Side-chain swaps in a minibinder against a thioredoxin family protein

The target is a thioredoxin family protein from Micrococcales, or possibly one domain of it. The site spans exposed strands of its sheet, neighbouring helices and loops, and a helix near the C-terminus.

Target sequence: MEPIKITKENFSAQVPTEGIAILDFWAPWCMPCNQFAPVFEAAASRHSDVVFGKVNTDEQQELAAAFKIRSIPSVIVFRDGIVMYEKAGILNGRTLDTLLESIRTTNMDAVKADINAALAKDA

Starting minibinder, 63 residues: QSSEITVIIFAFRNPKDGKTQYLVRVIRRTDDGEREFLFLFPGGIEDIPEPLRKIIREILENQ

Computed backbone of the complex, before any changes:
Amino acid sequence: MEPIKITKENFSAQVPTEGIAILDFWAPWCMPCNQFAPVFEAAASRHSDVVFGKVNTDEQQELAAAFKIRSIPSVIVFRDGIVMYEKAGILNGRTLDTLLESIRTTNMDAVKADINAALAKDA
Amino acid sequence: QSSEITVIIFAFRNPKDGKTQYLVRVIRRTDDGEREFLFLFPGGIEDIPEPLRKIIREILENQ
């Protein structure tokens, strides 16, 4: 299981709208990003049900802009097309495993109900 | 007074097979604060589930 190189051109084919996908926004000059890479790769081998993608922000400036990436490294996790985690900074392997398990076991009907209530609420 | 909703849409089209996904950021601002949501949808606006589709459609039609 290797992380997938994600580009603007392959995003729609490679990043699923069902299940879990995690994106690592990085650049070659970013030392913390490079230190995170083996942690991300090891997690990919432990979580075969999750799509692991890497976005090189030097090459993919439009993707970085679309995700409002203001600093790297940044990690974004989707489940069923809903962003469940979006933060700058890296995670160690244990924290990453715990995050993914928490997302895997979340009641998505409850998440969708909360979102719909928040968007339907009148001021 | 009442809430304000901002919708930002990016489309990611694969030129080889024509498949499109939409990255949709919804920002709802009220007097009490701001909540932000980010979604990834297949296809066009018609593939967005209700009630979110109605909200997004109304915003886009009122631009």

Nothing here has been assayed; all structures and all effects on binding are computed predictions.

The binder initially meets the target with three strands, a loop and a helix. Each mutant is built on, and compared with, the working design, meaning the best so far. Every swap is in the binder.

1. Following R13D and L23V, the complex shows severely impaired predicted binding. Binder Leu23, on the second strand, lies against target Ala66, Phe67 and Phe78, whereas Arg13, on the first, only grazes target Ser12. The mutant cannot be placed reliably on the target. The shorter valine may fail to fill the hydrophobic patch, but the simultaneous charge reversal could also be responsible. Both swaps are dropped.

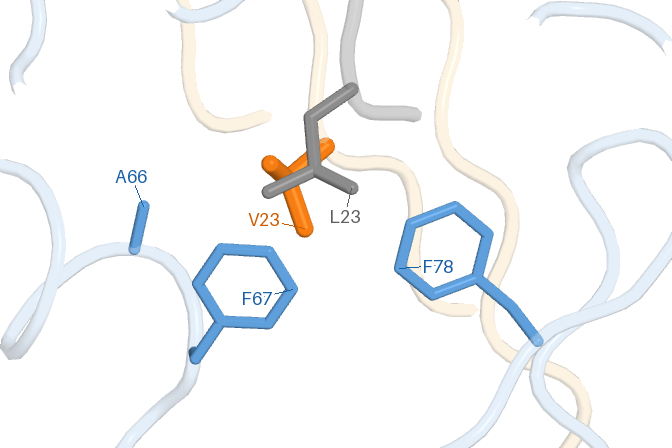
L23V beside target Ala66, Phe67 and Phe78, with the old side chain gray, the new one orange and target residues blue. Here and below, any dashes link polar atoms that lie close in one sampled model; the text counts only contacts that most of the models share.

2. With P42N and P51A, the binder is predicted to rank above the working design. In the loop after the third strand, Asn42 keeps proline's contact with target Thr17 and adds a hydrogen bond to it. In the helix, Pro51 rested on target Asn116; Ala51 forms a backbone hydrogen bond to that residue and touches target Leu119. Elsewhere, binder Leu40 reaches target Val15, and binder Pro49 reaches target Lys112 and Ile115. Proline has no backbone NH or polar side chain, so either replacement could help by supplying a hydrogen-bonding group. Both are carried forward.

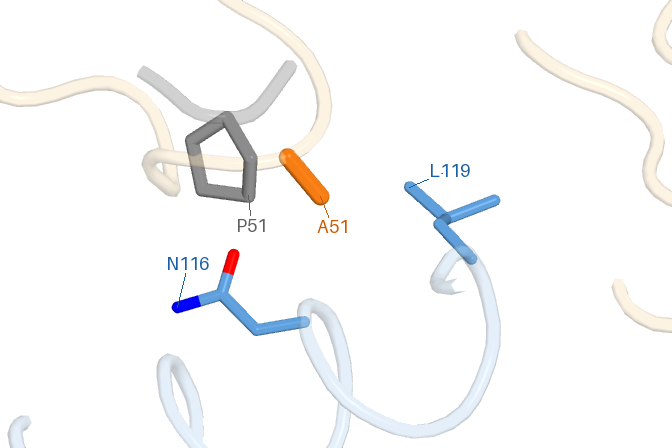
P51A with target Asn116 and Leu119.

3. The K19E mutant's modelled grip on the target is about as tight as before. Neither lysine nor glutamate at this second-strand position makes a lasting target contact, which probably explains why reversing the charge matters so little. The working design keeps Lys19.

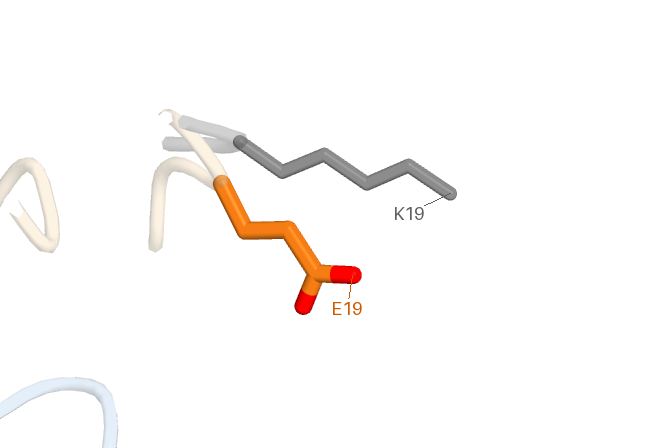
K19E, with no target residue close enough to be drawn.

4. The pair L40K and I48L counts as a heavy loss for predicted binding. Binder Leu40, on the third strand, nestles among target Phe11, Val15, Thr17, Phe78 and Gly81, and its backbone hydrogen-bonds to that of Gly81. Ile48, in a loop, has no persistent target contact. No dependable complex emerges for the mutant. Suspicion falls on the charge introduced into a largely nonpolar pocket, although this pair cannot separate the two effects. Neither swap is kept.

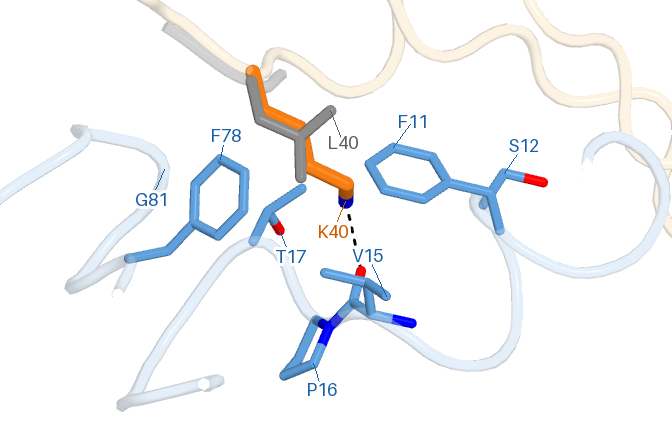
L40K among target Phe11, Val15, Thr17, Phe78 and Gly81.

5. Carrying L40K alone, the binder is expected to bind far worse than the working design. Again it finds no convincing position on the target, so this swap is enough to account for mutant 4. Lysine has a long aliphatic stem, but its charged tip needs water or a polar partner, and the pocket around target Phe11 and Phe78 presumably offers too little of either. Leu40 stays.

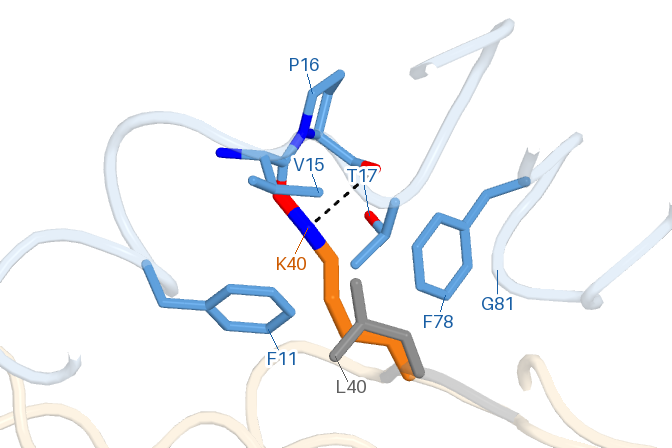
L40K with target Phe11, Val15, Pro16, Thr17, Phe78 and Gly81.

6. Together, N14D and K19E appear detrimental to predicted binding. At position 14 on the binder's first strand, aspartate retains asparagine's backbone hydrogen bond to target Ser12, and position 19 still has no steady partner. Because K19E alone was neutral, N14D is the likelier cause, though the contacts do not show why. The pair is discarded.

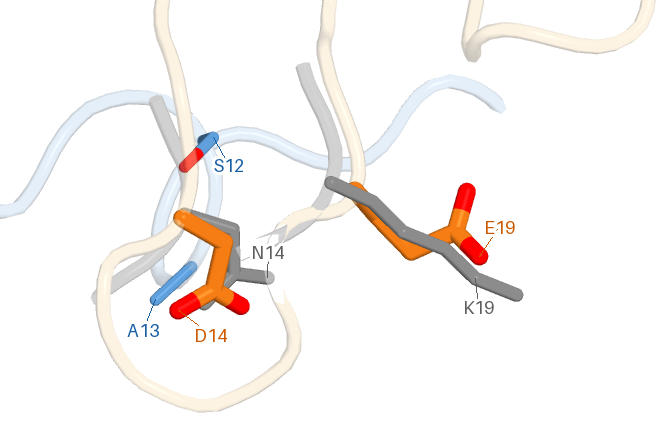
N14D and K19E, with target Ser12 and Ala13.

7. Following S3A and F10D, the modelled complex shows impaired binding. Ala3, in the binder's N-terminal loop, picks up a contact with target Asp122 that serine lacked. On the first strand, Asp10 touches target Ala66 as Phe10 did, but offers a small carboxylate in place of a broad nonpolar ring. Binder Arg28 gains packing on target Ala118. Target Lys68 loses both its salt bridge with binder Glu36 and its like-charge approach to binder Arg25. Losing the ring is a plausible cause, but neither swap is isolated here, and neither is kept.

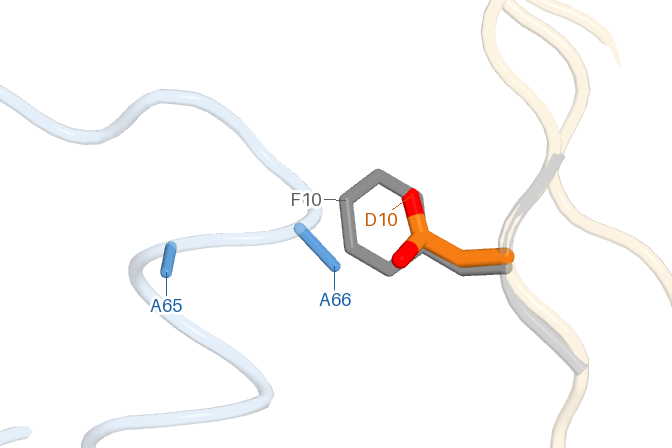
F10D beside target Ala65 and Ala66.

8. With F10R, the binder is predicted to rank below the working design. Arginine forms a salt bridge with target Glu62 but gives up phenylalanine's packing on target Ala66. Water competes strongly for surface charges, so the new ion pair probably repays less than the ring provided. Phe10 is retained.

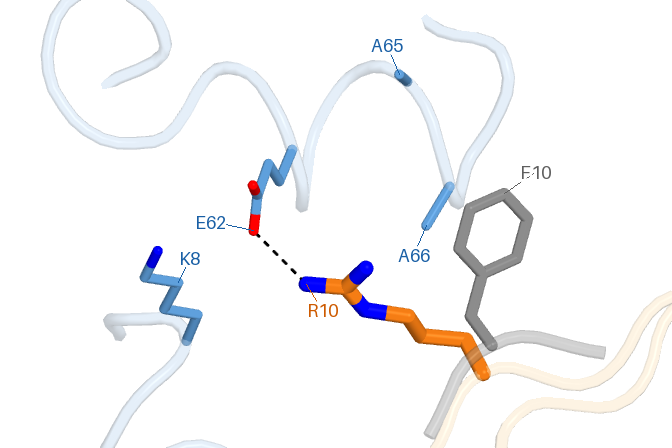
F10R with target Lys8, Glu62, Ala65 and Ala66.

9. With K19E and L40K combined, the computed grip on the target is far looser than before. The mutant has no reliable bound arrangement, just as with L40K alone. An acid at position 19, which had no steady target contact, evidently does not compensate for removing leucine from the pocket at target Phe11 and Phe78. The working design is unchanged.

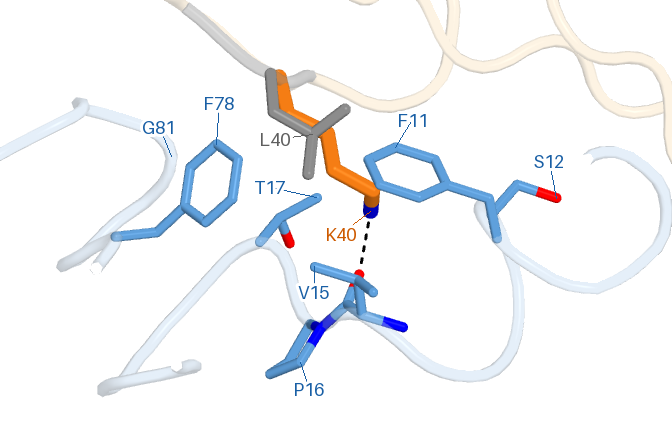
L40K near target Phe11, Ser12, Val15, Thr17, Phe78 and Gly81.

10. N14D by itself comes out as a loss for predicted binding. The backbone hydrogen bond from binder Asn14 to target Ser12 disappears, and Asp14 only brushes target Ser12 and Ala13. Mutant 6 kept that bond and also fell behind, so its loss cannot be the whole explanation. The added negative charge, common to both mutants, may be unwelcome in this version of the interface. Asn14 stays.

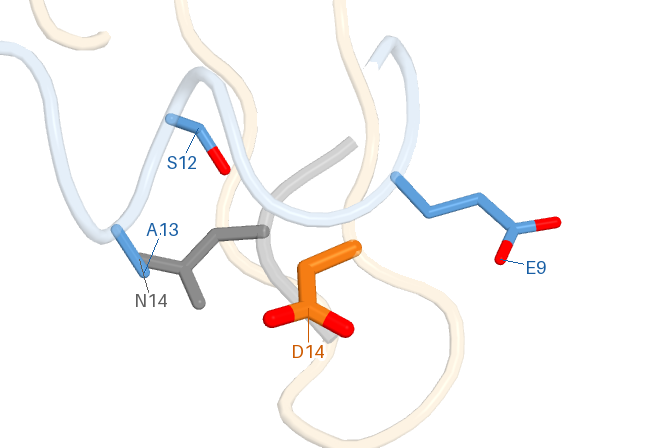
N14D beside target Glu9, Ser12 and Ala13.

11. Carrying N14D and L40K, the binder is expected to bind much worse than the working design. Asn14 bonded to target Ser12 and Leu40 filled the pocket by target Phe11, but the mutant yields no trustworthy complex in which to follow either position. L40K alone has the same effect, which masks any further cost of N14D. Both are rejected.

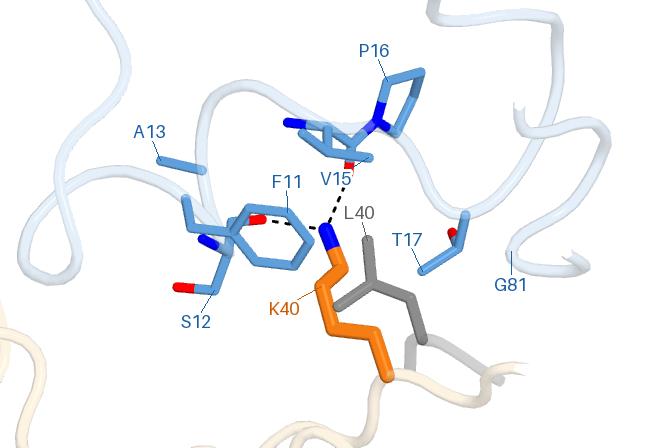
L40K with target Phe11, Val15, Pro16, Thr17 and Gly81.

12. R13E with L38E appears highly detrimental to predicted binding. In the working design, binder Arg13 makes a backbone hydrogen bond to target Ser12. Leu38, on the third strand, rests on target Phe67 and Val83 and pairs backbone to backbone with Val83. The mutant's placement is too uncertain to assign new contacts. A carboxylate would suit that nonpolar surface poorly, especially near target Glu86, but the charge reversal at position 13 may contribute too. Neither swap is kept.

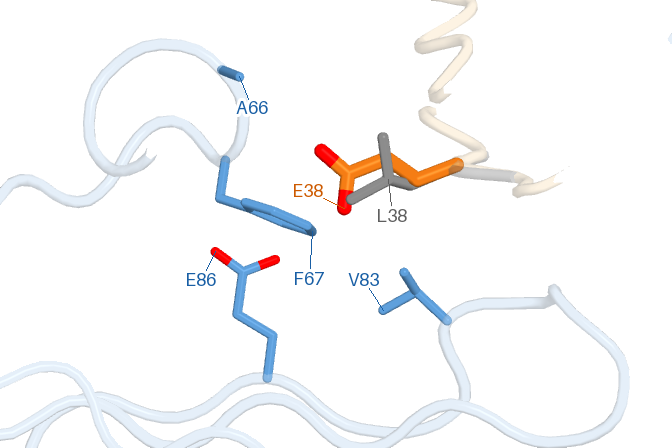
L38E with target Ala66, Phe67, Val83 and Glu86.

13. Following D47N, the complex shows essentially unchanged predicted binding. Binder Asp47, in the loop before the helix, sits near the like charge of target Glu18. Asparagine removes that pairing and makes no stable contact of its own, while binder Pro49 loses touch with target Lys112. The two effects may cancel, or both may be minor. The swap is not adopted on its own.

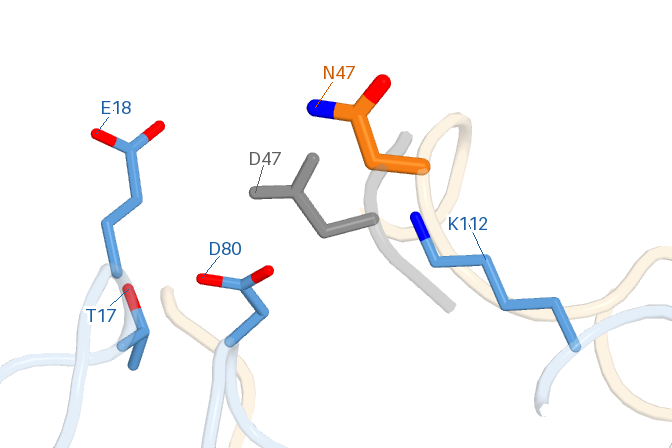
D47N near target Thr17, Glu18, Asp80 and Lys112.

14. With Q21A and D47N, the binder is predicted to rank above the working design. On the second strand, Ala21 keeps glutamine's packing on target Phe11 and Ser12 but loses its hydrogen bond to the backbone of target Val15. Nearby, binder Phe12 gains contact with target Ala66, binder Pro15 meets target Glu9, and the backbone of binder Lys19 hydrogen-bonds to target Ser12. Asn47 behaves as in mutant 13, again with loss of the contact between binder Pro49 and target Lys112. Since D47N alone was neutral, Q21A probably drives the gain, perhaps because a smaller side chain lets the strands settle closer to the target. Both swaps enter the working design.

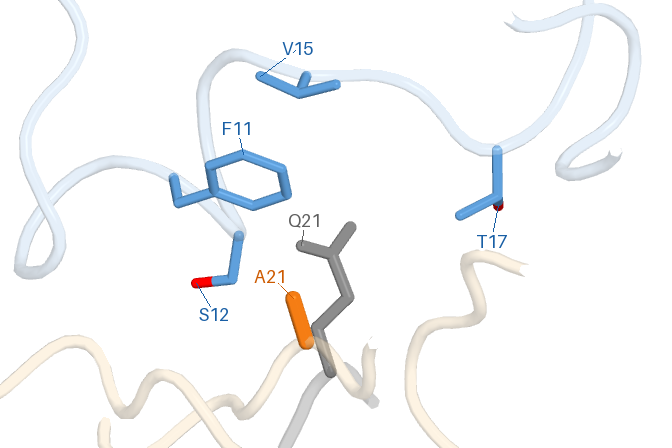
Q21A with target Phe11, Ser12, Val15 and Thr17.

15. The L52A mutant's predicted grip on the target is tighter than before. Leu52, in the binder's helix, packed against target Leu119, whereas alanine only skims Leu119 and Asn116. Binder Pro49 now lies on target Ile82 and Lys112, and binder Asn42 trades its packing on target Thr17 for a hydrogen bond to the backbone of target Ser12. Binder Arg25 loses its bond to the backbone of target Phe67. The gain seems indirect: less bulk may allow the helix and preceding loop to seat better. L52A is carried forward.

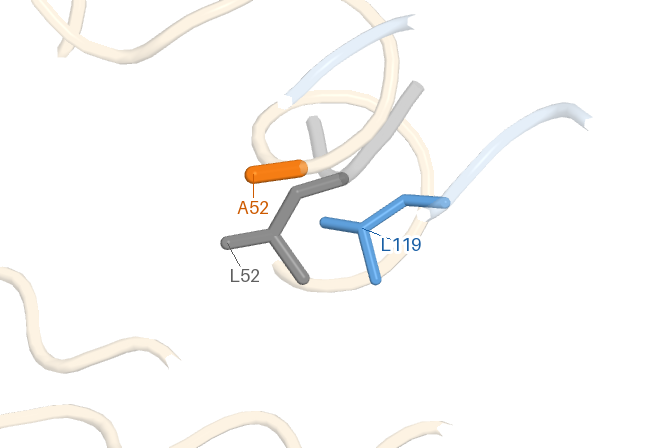
L52A beside target Leu119.

16. F10L registers as a loss for predicted binding. Binder Leu10 touches target Ala66 just as phenylalanine does, so the contacts alone do not explain the decline. With the aspartate and arginine mutants also behind, the result suggests that the position needs the ring's size or flat shape as well as its hydrophobicity. Phe10 remains.

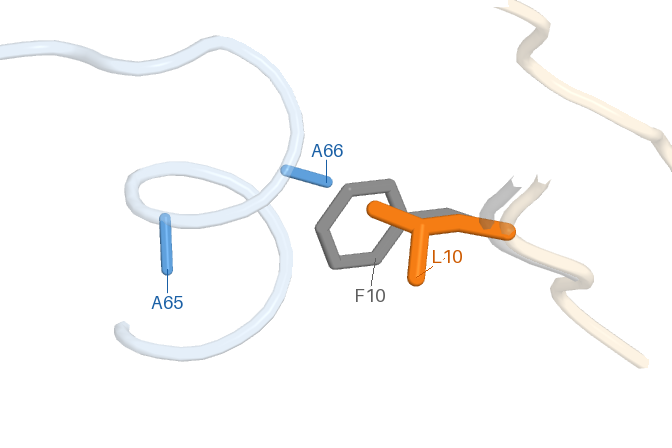
F10L beside target Ala65 and Ala66.

17. Carrying R13P and N14D, the binder is expected to bind about as well as the working design. Both first-strand positions now make only glancing contacts. Arg13 brushes target Lys8 and Glu9, and proline brushes Glu9 and Ser12; either residue at position 14 skims target Glu9, Ser12 and Ala13. Binder Phe12 loses its contact with target Glu62. N14D was costly earlier, so either the intervening swaps have made position 14 less important or proline offsets the cost. The pair is not adopted.

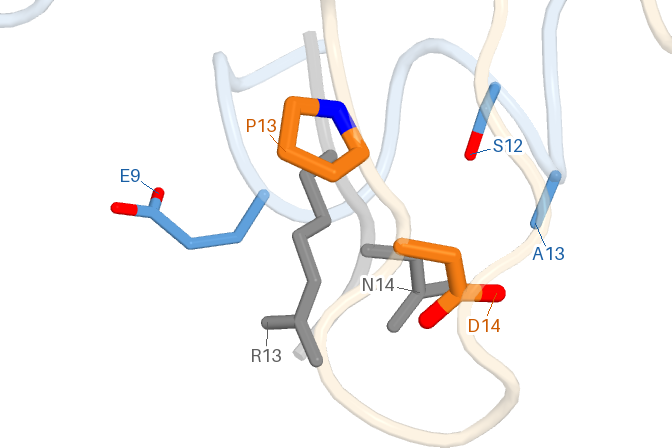
R13P and N14D with target Glu9, Ser12 and Ala13.

18. N47G appears detrimental to predicted binding. Binder Asn47 lightly touches target Thr17, Asp80, Ile82 and Lys112, while glycine keeps only a faint contact with Lys112. Binder Phe12 also loses target Glu62, but that happened without penalty in mutant 17. Aspartate and asparagine performed alike at position 47, so glycine may cost by making the loop more flexible or by leaving no side chain there. Asn47 is retained.

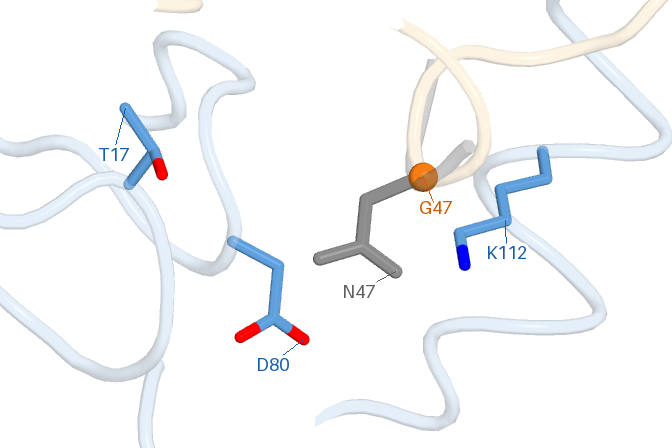
N47G near target Thr17, Asp80 and Lys112.

The best design overall is mutant 15, which differs from the start by Q21A, P42N, D47N, P51A and L52A. It is predicted to bind far better than the starting design, and its interface is modelled with confidence.

Final sequence: QSSEITVIIFAFRNPKDGKTAYLVRVIRRTDDGEREFLFLFNGGIENIPEAARKIIREILENQ

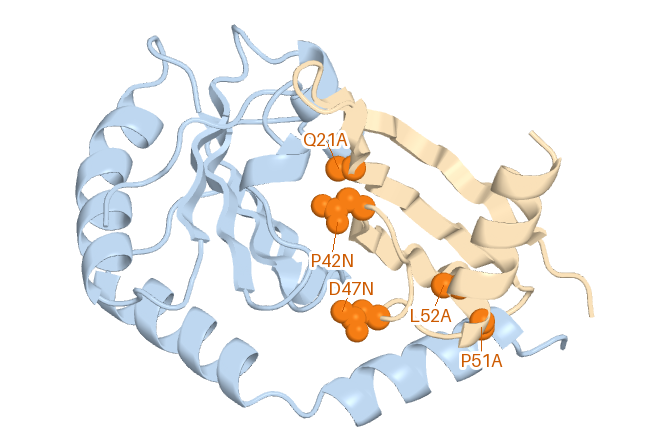
The whole final complex, with the target pale blue, the binder pale orange and side chains that differ from the start as orange spheres.

Against this target, the predictions favor a hydrophobic binder sheet whose third strand pairs with the backbone of target Gly81 and Val83. The clearest side-chain preferences are leucine at binder position 40, in the pocket by target Phe11 and Phe78, and phenylalanine at position 10, over target Ala66. Binder Leu23 and Leu38, both on target Phe67, also seem worth keeping, though each was changed only alongside another swap. Binder Phe12, Phe37 and Phe39 extend the nonpolar surface, and binder Arg25, Arg35 and Glu36 form salt bridges with target Glu86, Asp114 and Lys68, respectively; none of these was varied.

Around that core, the predictions favor small side chains at binder position 52, facing target Leu119, and probably at position 21, facing target Phe11 and Ser12. They also favor Asn42 and Ala51, as a pair, over prolines, with hydrogen bonds to target Ser12 and Asn116. They weigh against lysine at position 40, a charged or smaller residue at position 10 and glycine at position 47, and less firmly against acids at positions 14 and 38. An added salt bridge or hydrogen bond is not, in these models, a dependable substitute for a good nonpolar fit.